# Stepwise substitutions in a nanobody against a cyanobacterial toxin

The target is a toxin from Cyanophyceae.

Target sequence: MSKEHRNVKLTLQAEEEFLEIYLYGKENWGKERAELFIIALYERFRLLCNNPEIGRKRDEFYPGCRSWIFENYVIFYQIKDTELEIIGVIHGSKDINLSR

Starting nanobody, numbered sequentially along the chain: QVQLVESGGGLVQAGGSLRLSCAASGRTFSILFMGWFRQAPGKEREFVAAIFWKSGSTYYADSVKGRFTISRDNAKNTVYLQMNSLKPEDTAVYYCAAAARRYDDSEDSVDLDYWGQGTQVTVSS

Here is the predicted structure of the unmutated complex.
């Protein structure tokens, strides 16, 4: 409620990952399931905007980094004044490499 | 910048209908999907409906299936939410949202979350 106007912003890495998830899903799950997953992922970003401190602190990757598990993915993000910045959306089986 | 402007909220009796509109303004952007989310007092914001821009595919929360219909006017970059058979449980602020990319003059744009100011829907018993 207090931060419901906070915008979701994606770094270039997170944008690429978001697109890769969508394209992978269309090819492997079908258009309908991929699009539903994208809506669900977007909704999760908005949920984090409302209560951004629920994510686990992950300062070892990036100062101020937090993480949240969603399905087989881990959302990495940073809290800013007017935005929630998504730093990465990384499959849980992959090595974590976050760049800004 | 993409700006979203909602309209069509109001007070209606249970069983009634309302039609929400949301116009996206701004130049040089590509929309992935547009949709509606809602938030009732004391509750978390929840998904209501979405339409994917290229495919035209529509998706609904289980609580509104069969009663709500999302549609679009591509020429106006506008989405509509026709809400029929309204229930007191549908009372909420309804937010239009878009997942869209916009190219900045100074650098390539990062996909941005665009969010309207909200329009109140109140369904009386």

All structures and binding effects described here are computed predictions, and none has been measured.

## 1. Tyr59Phe

Following Tyr59Phe, the target is predicted to be bound worse than by the starting design. The binder's Tyr59, in CDR2, lies against the target's helical residues Glu32, Glu35, Leu36 and Ile39 and hydrogen-bonds to Glu35. Phenylalanine lacks only the hydroxyl, yet the variant has no reliable pose, which suggests that this hydrogen bond matters. Tyrosine stays.

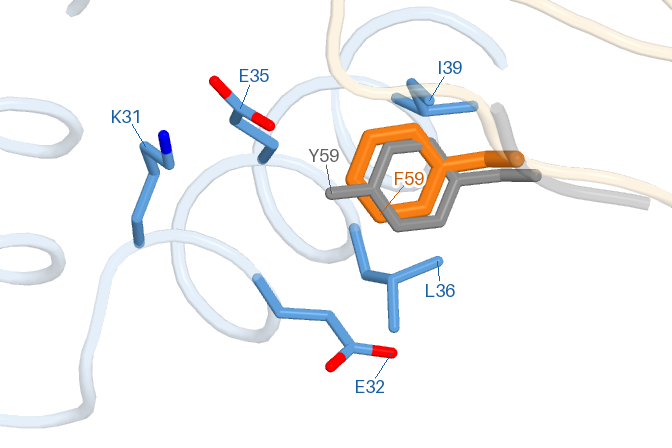
Tyr59Phe near target Glu35, Leu36 and Ile39, with the old side chain gray, the new one orange and the target's residues blue. Here and below, any dashes link polar atoms that lie close in one sampled model; the discussion ignores those that don't recur across predictions.

## 2. Phe33Leu

Predicted affinity for the target falls after Phe33Leu. The binder's Phe33, in CDR1, rests on the target's Ile38 and Tyr42. Leucine is also hydrophobic, but smaller and not flat, so it probably covers this patch less well. The model cannot place the variant with confidence, and we keep phenylalanine.

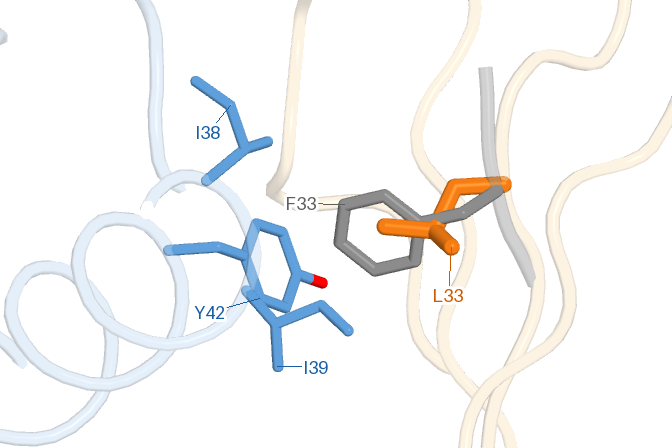
Phe33Leu, laid onto the earlier design's pose, with target Ile38, Ile39 and Tyr42.

## 3. Phe33Gly

With Phe33Gly, the binder is predicted to hold the target far less firmly. Glycine leaves no side chain to meet the target's Ile38 and Tyr42, and again no dependable pose emerges. Taken with the milder loss for leucine, this suggests that the position needs hydrophobic bulk. Phe33 stays.

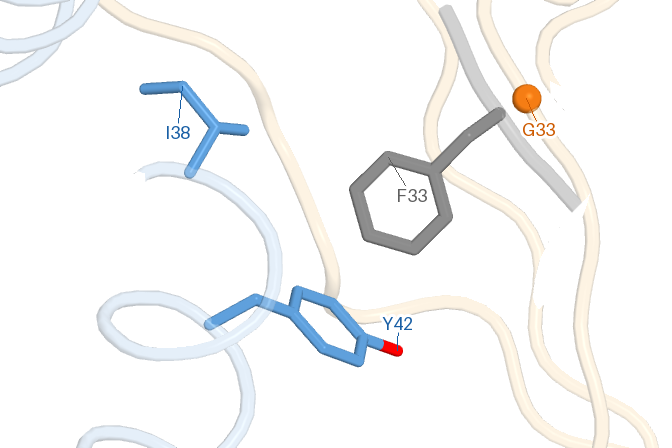
Phe33Gly, laid onto the earlier design's pose, with target Ile38 and Tyr42.

## 4. Asp113Glu

Following Asp113Glu, the target is expected to be bound better than by the best design so far. In the binder's CDR3, Asp113 makes a backbone hydrogen bond with the target's Val8, a hydrogen bond to its Tyr42 and a salt bridge with its Arg46. Glutamate, one methylene longer, retains only the packing on Val8 and Tyr42 in this model.

Elsewhere, the binder's Arg101 now touches target Leu19, and its Tyr114 gains a backbone hydrogen bond to target Tyr42. The benefit may come from the loop settling differently, since the contacts at 113 do not explain it. Glu113 is carried forward.

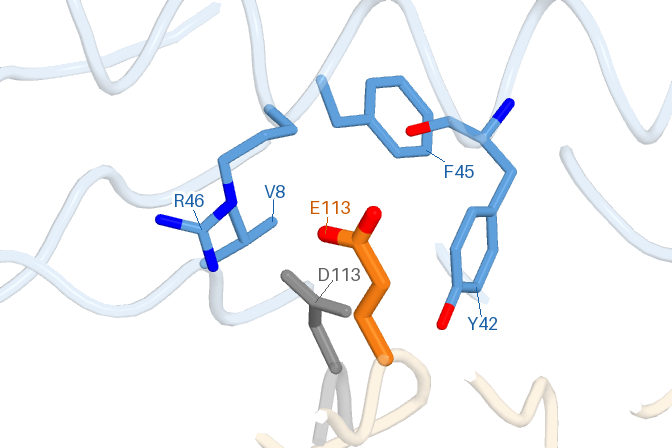
Asp113Glu with target Val8, Tyr42, Phe45 and Arg46.

## 5. Lys54Ser

Computed affinity drops after Lys54Ser. Neither side chain at this CDR2 position makes lasting contact with the target, but CDR3 rearranges. The binder's Leu112 gains a backbone hydrogen bond with target Val8 and packs against Val8 and Tyr42, while its Ala97, Ala98 and Tyr114 lose their contacts with target Tyr42. How the substitution would cause this is unclear. Lysine stays.

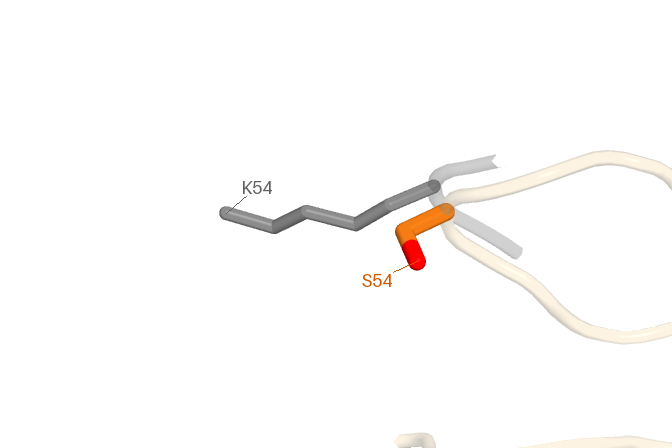
Lys54Ser, with no target residue close enough to be drawn.

## 6. Tyr59Trp

With Tyr59Trp, the modelled binder holds the target far less firmly, and its pose is uncertain. Tryptophan can donate a hydrogen bond, but from a larger ring system and in a different direction. It probably cannot reach the target's Glu35 while lying on Leu36 and Ile39 as tyrosine does. We keep Tyr59.

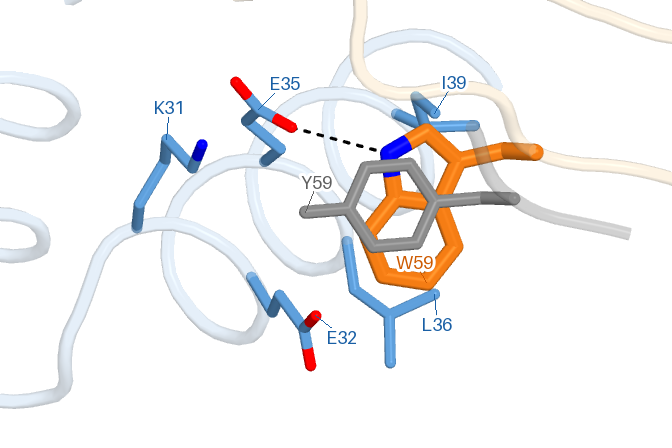
Tyr59Trp with target Glu32, Glu35, Leu36 and Ile39.

## 7. Ala99Ile

Following Ala99Ile, the target is predicted to be bound far better than by the best design so far. Both residues at this CDR3 position touch the target's Tyr42, but isoleucine offers the ring more hydrophobic surface and plausibly fills space that alanine leaves empty.

The binder's Leu112 also gains the contacts with target Val8 and Tyr42 seen in step 5, so those alone are unlikely to explain the gain. In the framework, Arg45 moves away from the like-charged target Arg46 and Phe37 loses target Glu43, while Ala50 in CDR2 loses target Ile39. Ile99 is carried forward.

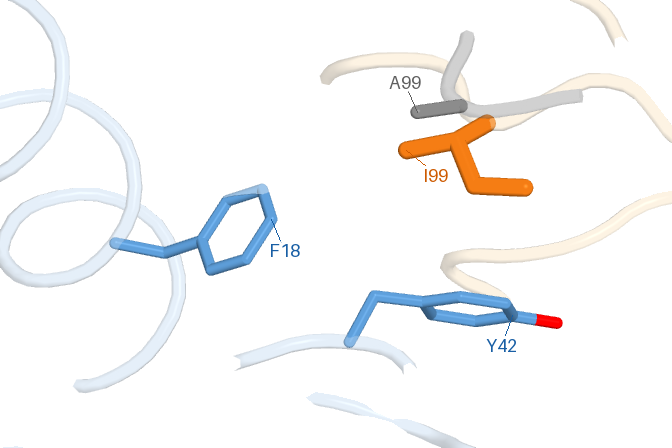
Ala99Ile with target Phe18 and Tyr42.

## 8. Ile99Met

Predicted affinity falls sharply after Ile99Met. Methionine still touches the target's Tyr42, but the binder's Leu112 loses its backbone bond with target Val8, and its Tyr59 loses packing on target Glu32 and Ile39. New contacts, from binder Leu112 to target Glu15 and from binder Trp115 to target His5 and Arg46, do not compensate. The site seems to prefer a compact, branched side chain to a long, flexible one. Ile99 stays.

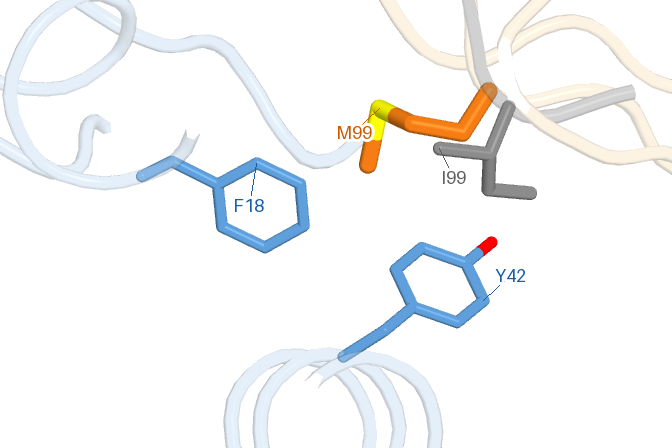
Ile99Met with target Phe18 and Tyr42.

## 9. Val110Thr

With Val110Thr, the binder is expected to hold the target more firmly. This CDR3 residue makes a backbone hydrogen bond with Leu10 in the target's strand, both before and after, so the contacts do not account for the gain. Threonine keeps valine's branched, strand-favoring shape, and its hydroxyl may better suit a partly exposed position. Thr110 is carried forward.

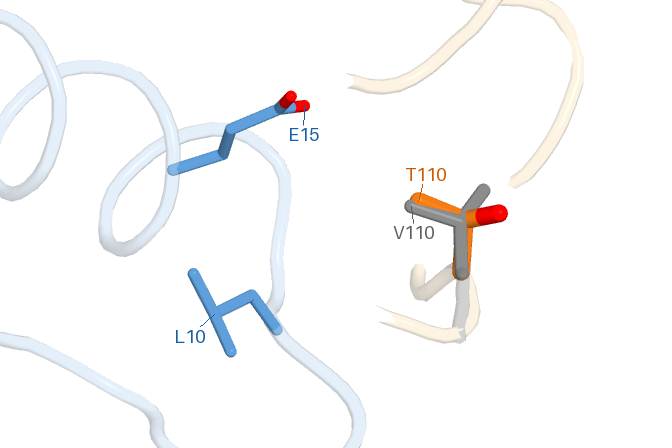
Val110Thr with target Leu10 and Glu15.

## 10. Asp111Asn

Following Asp111Asn, the target is predicted to be bound about as well as by the best design so far. Both versions of this CDR3 residue lie against the target's Lys9, and neither forms a salt bridge with it. The negative charge therefore seems to contribute little. With no clear gain, we keep Asp111.

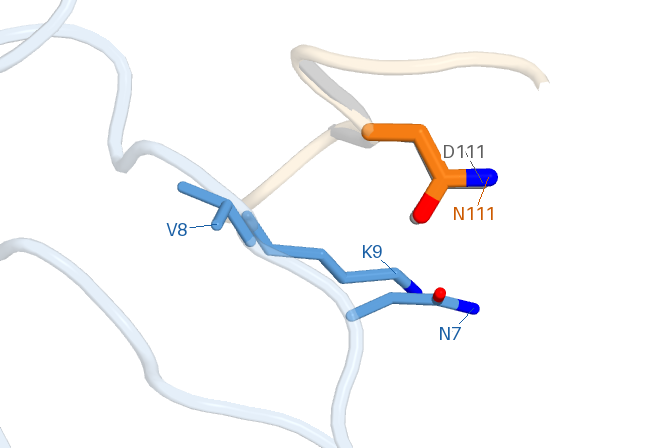
Asp111Asn with target Asn7, Val8 and Lys9.

## 11. Ala100Trp

Computed affinity is much lower after Ala100Trp. The binder's Ala100, in CDR3, only grazes the target's Glu15, and tryptophan finds no stable partner on the target. Meanwhile binder Phe52 loses target Tyr22, and binder Ser109 loses target Glu85. The large ring may disturb the loops while adding nothing to the interface. Alanine stays.

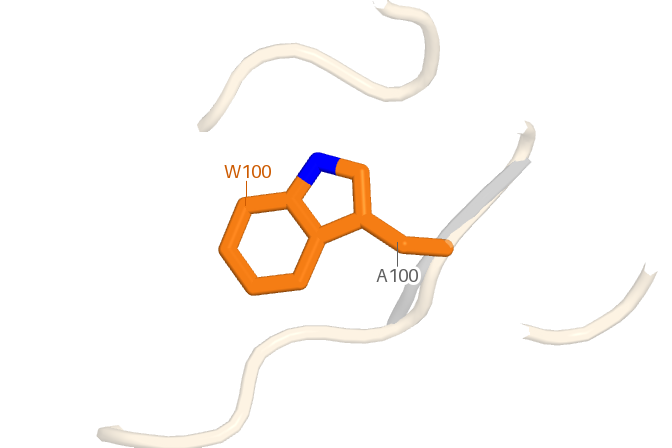
Ala100Trp, with no target residue close enough to be drawn.

## 12. Thr110Phe

With Thr110Phe, the binder is predicted to hold the target less firmly. The backbone bond with the target's Leu10 survives, and the ring adds packing on Leu10 and Glu15, but the neighboring binder residue, Ser109, loses target Glu85. Since threonine also outperforms valine, a small polar side chain seems to suit this position better than a hydrophobic one. Thr110 stays.

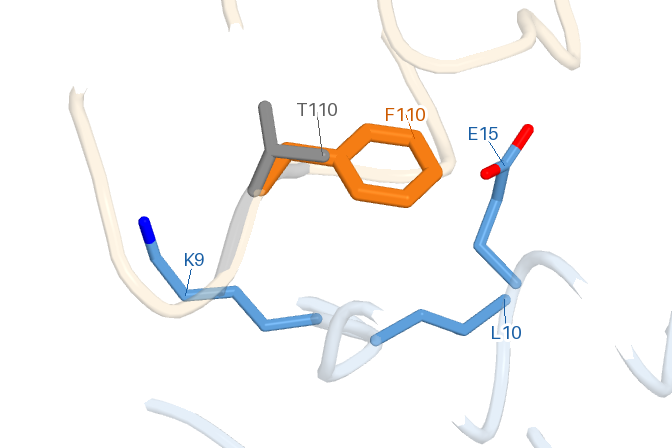
Thr110Phe with target Lys9, Leu10 and Glu15.

## 13. Tyr59Ile

Following Tyr59Ile, the target is expected to be bound far worse than by the best design so far. The variant cannot be placed reliably. Isoleucine has neither the hydroxyl that bonds to the target's Glu35 nor the flat ring that covers its Leu36 and Ile39, so hydrophobicity alone appears insufficient. We keep tyrosine.

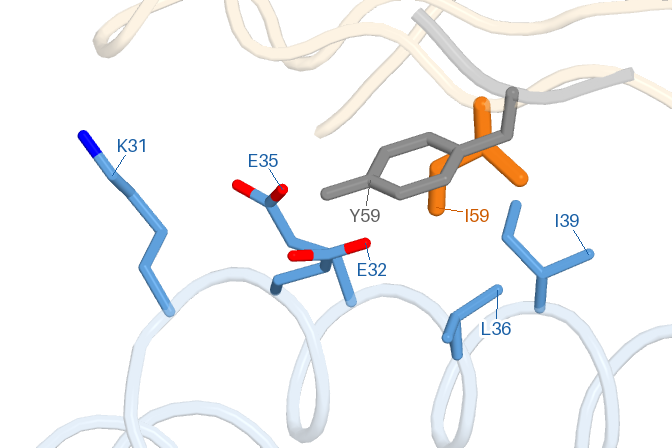
Tyr59Ile with target Glu35, Leu36 and Ile39.

## 14. Leu32Gly

Predicted affinity drops steeply after Leu32Gly. The binder's Leu32, in CDR1, leans on Tyr22 in a target helix. Glycine removes the side chain and may also loosen the loop that carries the binder's Phe33. The model finds no trustworthy pose, so these effects cannot be separated. Leucine stays.

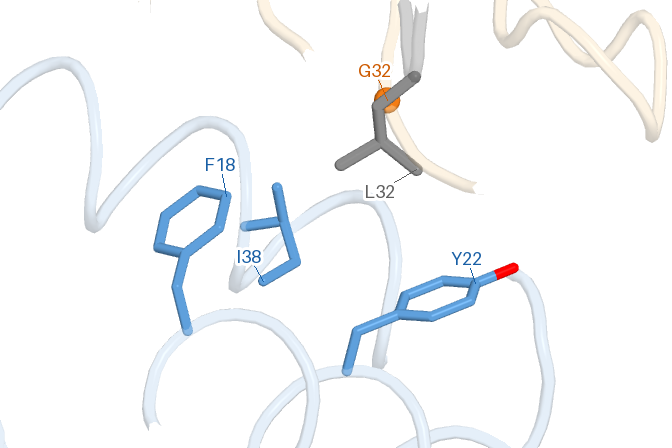
Leu32Gly with target Phe18, Tyr22 and Ile38.

## 15. Ser55Trp

With Ser55Trp, the modelled binder holds the target much less firmly. The binder's Ser55, in CDR2, hydrogen-bonds to the target's Glu35, the same residue that binder Tyr59 engages. Tryptophan removes the hydroxyl and probably crowds this polar site, though the pose is too uncertain to show it. Serine stays.

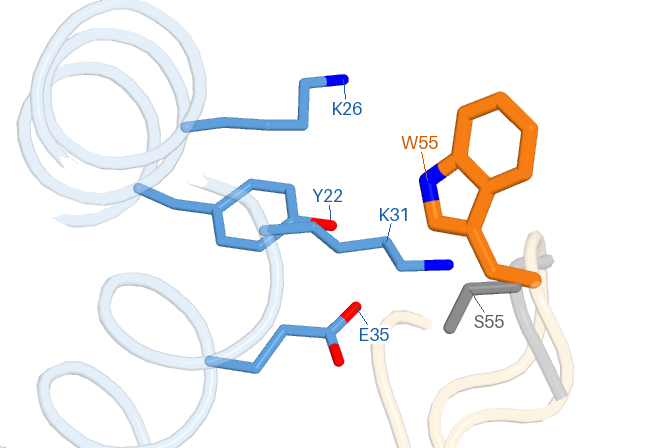
Ser55Trp with target Tyr22, Lys26, Lys31 and Glu35.

## 16. Phe52Trp

Following Phe52Trp, the target is predicted to be bound far worse than by the best design so far. The binder's Phe52, in CDR2, sits among the target's Tyr22, Glu35, Ile38 and Ile39. Tryptophan keeps the first three but loses Ile39, and binder Phe33 comes away from target Ile38. The larger ring seems to spoil an already close fit. We keep Phe52.

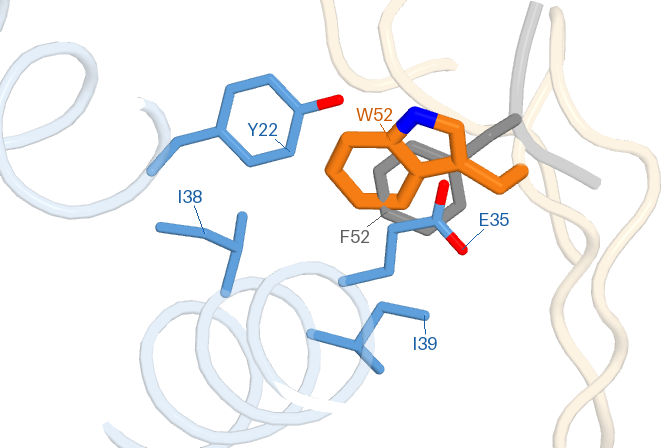
Phe52Trp with target Tyr22, Glu35, Ile38 and Ile39.

## 17. Tyr59Asn

Computed affinity is greatly reduced after Tyr59Asn. Asparagine still touches the target's Leu36 and Ile39 but loses all contact with Glu35, probably because it is too short. The binder's Phe33, Arg102 and Ser109 also lose packing on the target's Ile38, Glu15 and Glu85, respectively. Set beside phenylalanine, tryptophan and isoleucine, this suggests that the position needs both tyrosine's ring and its hydroxyl. Tyr59 stays.

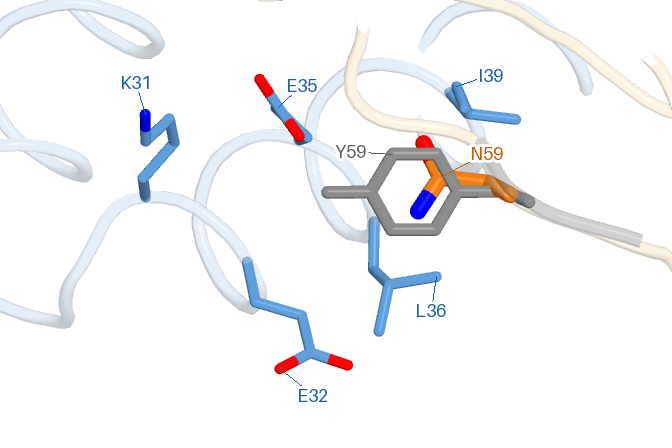
Tyr59Asn with target Glu35, Leu36 and Ile39.

## 18. Leu112Trp

With Leu112Trp, the binder is expected to hold the target far less firmly. In CDR3, Leu112 nestles among the target's Val8, Leu10, Tyr42 and Phe45, and its backbone hydrogen-bonds with that of Val8. Tryptophan keeps this packing and also reaches target Glu15 and Phe18, but loses the backbone bond.

Binder Asp111 leaves target Lys9 and binder Phe33 leaves target Ile39, although binder Trp115 gains target Arg46. The extra bulk probably pries the loop away from the target's strand. Leucine stays.

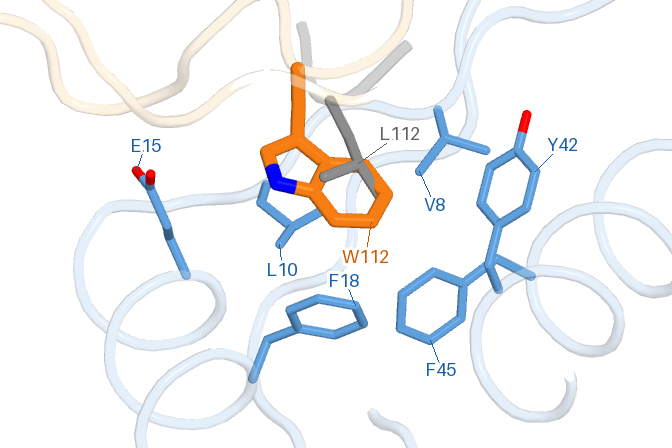
Leu112Trp with target Val8, Leu10, Glu15, Phe18, Tyr42 and Phe45.

## The best design

The best design overall carries Ala99Ile/Val110Thr/Asp113Glu, all in CDR3. It is predicted to bind far better than the start, and its interface is modelled with confidence.

Final sequence: QVQLVESGGGLVQAGGSLRLSCAASGRTFSILFMGWFRQAPGKEREFVAAIFWKSGSTYYADSVKGRFTISRDNAKNTVYLQMNSLKPEDTAVYYCAAIARRYDDSEDSTDLEYWGQGTQVTVSS

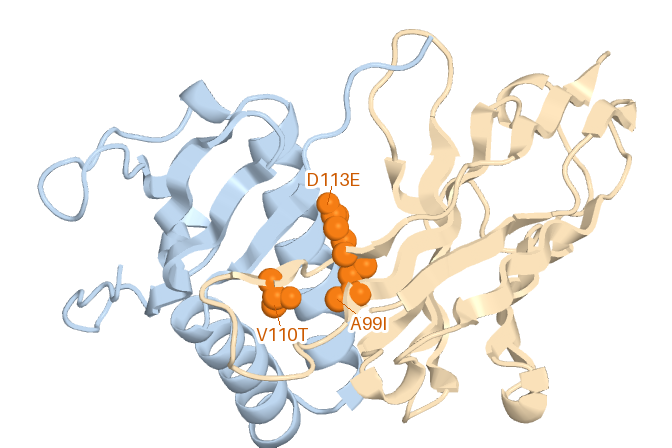
The whole final complex, with the target pale blue, the binder pale orange and the side chains that differ from the start as orange spheres.

## What this target wants from a binder

On the target's helices, the predictions favor closely fitted hydrophobic side chains. The binder's Leu32 meets target Tyr22, and its Phe33 and Phe52 cover target Ile38 and Ile39. A branched Ile99 rests on target Tyr42 and gives the largest predicted gain. The target's Glu35 is best met by hydroxyls, from binder Ser55 and Tyr59, with the untested Ser57 joining them in the final model.

Along the target's strand, the predictions favor backbone pairing with CDR3, joining binder Thr110 to target Leu10 and binder Leu112 to target Val8. Position 110 prefers small, polar threonine, 111 accepts aspartate or asparagine, and 112 suits a leucine-sized hydrophobe. Glutamate is preferred to aspartate at 113, and in the final model it hydrogen-bonds to the target's Val8 backbone and Tyr42 and forms a salt bridge with its Arg46.

The predictions argue against shrinking binder residues 32 or 33, replacing Tyr59, or putting serine at 54 or methionine at 99. Added bulk also needs care: tryptophan lowers predicted affinity sharply at 52, 55, 59, 100 and 112, and at both 110 and 112 a larger ring touches more of the target yet is predicted to bind it less well.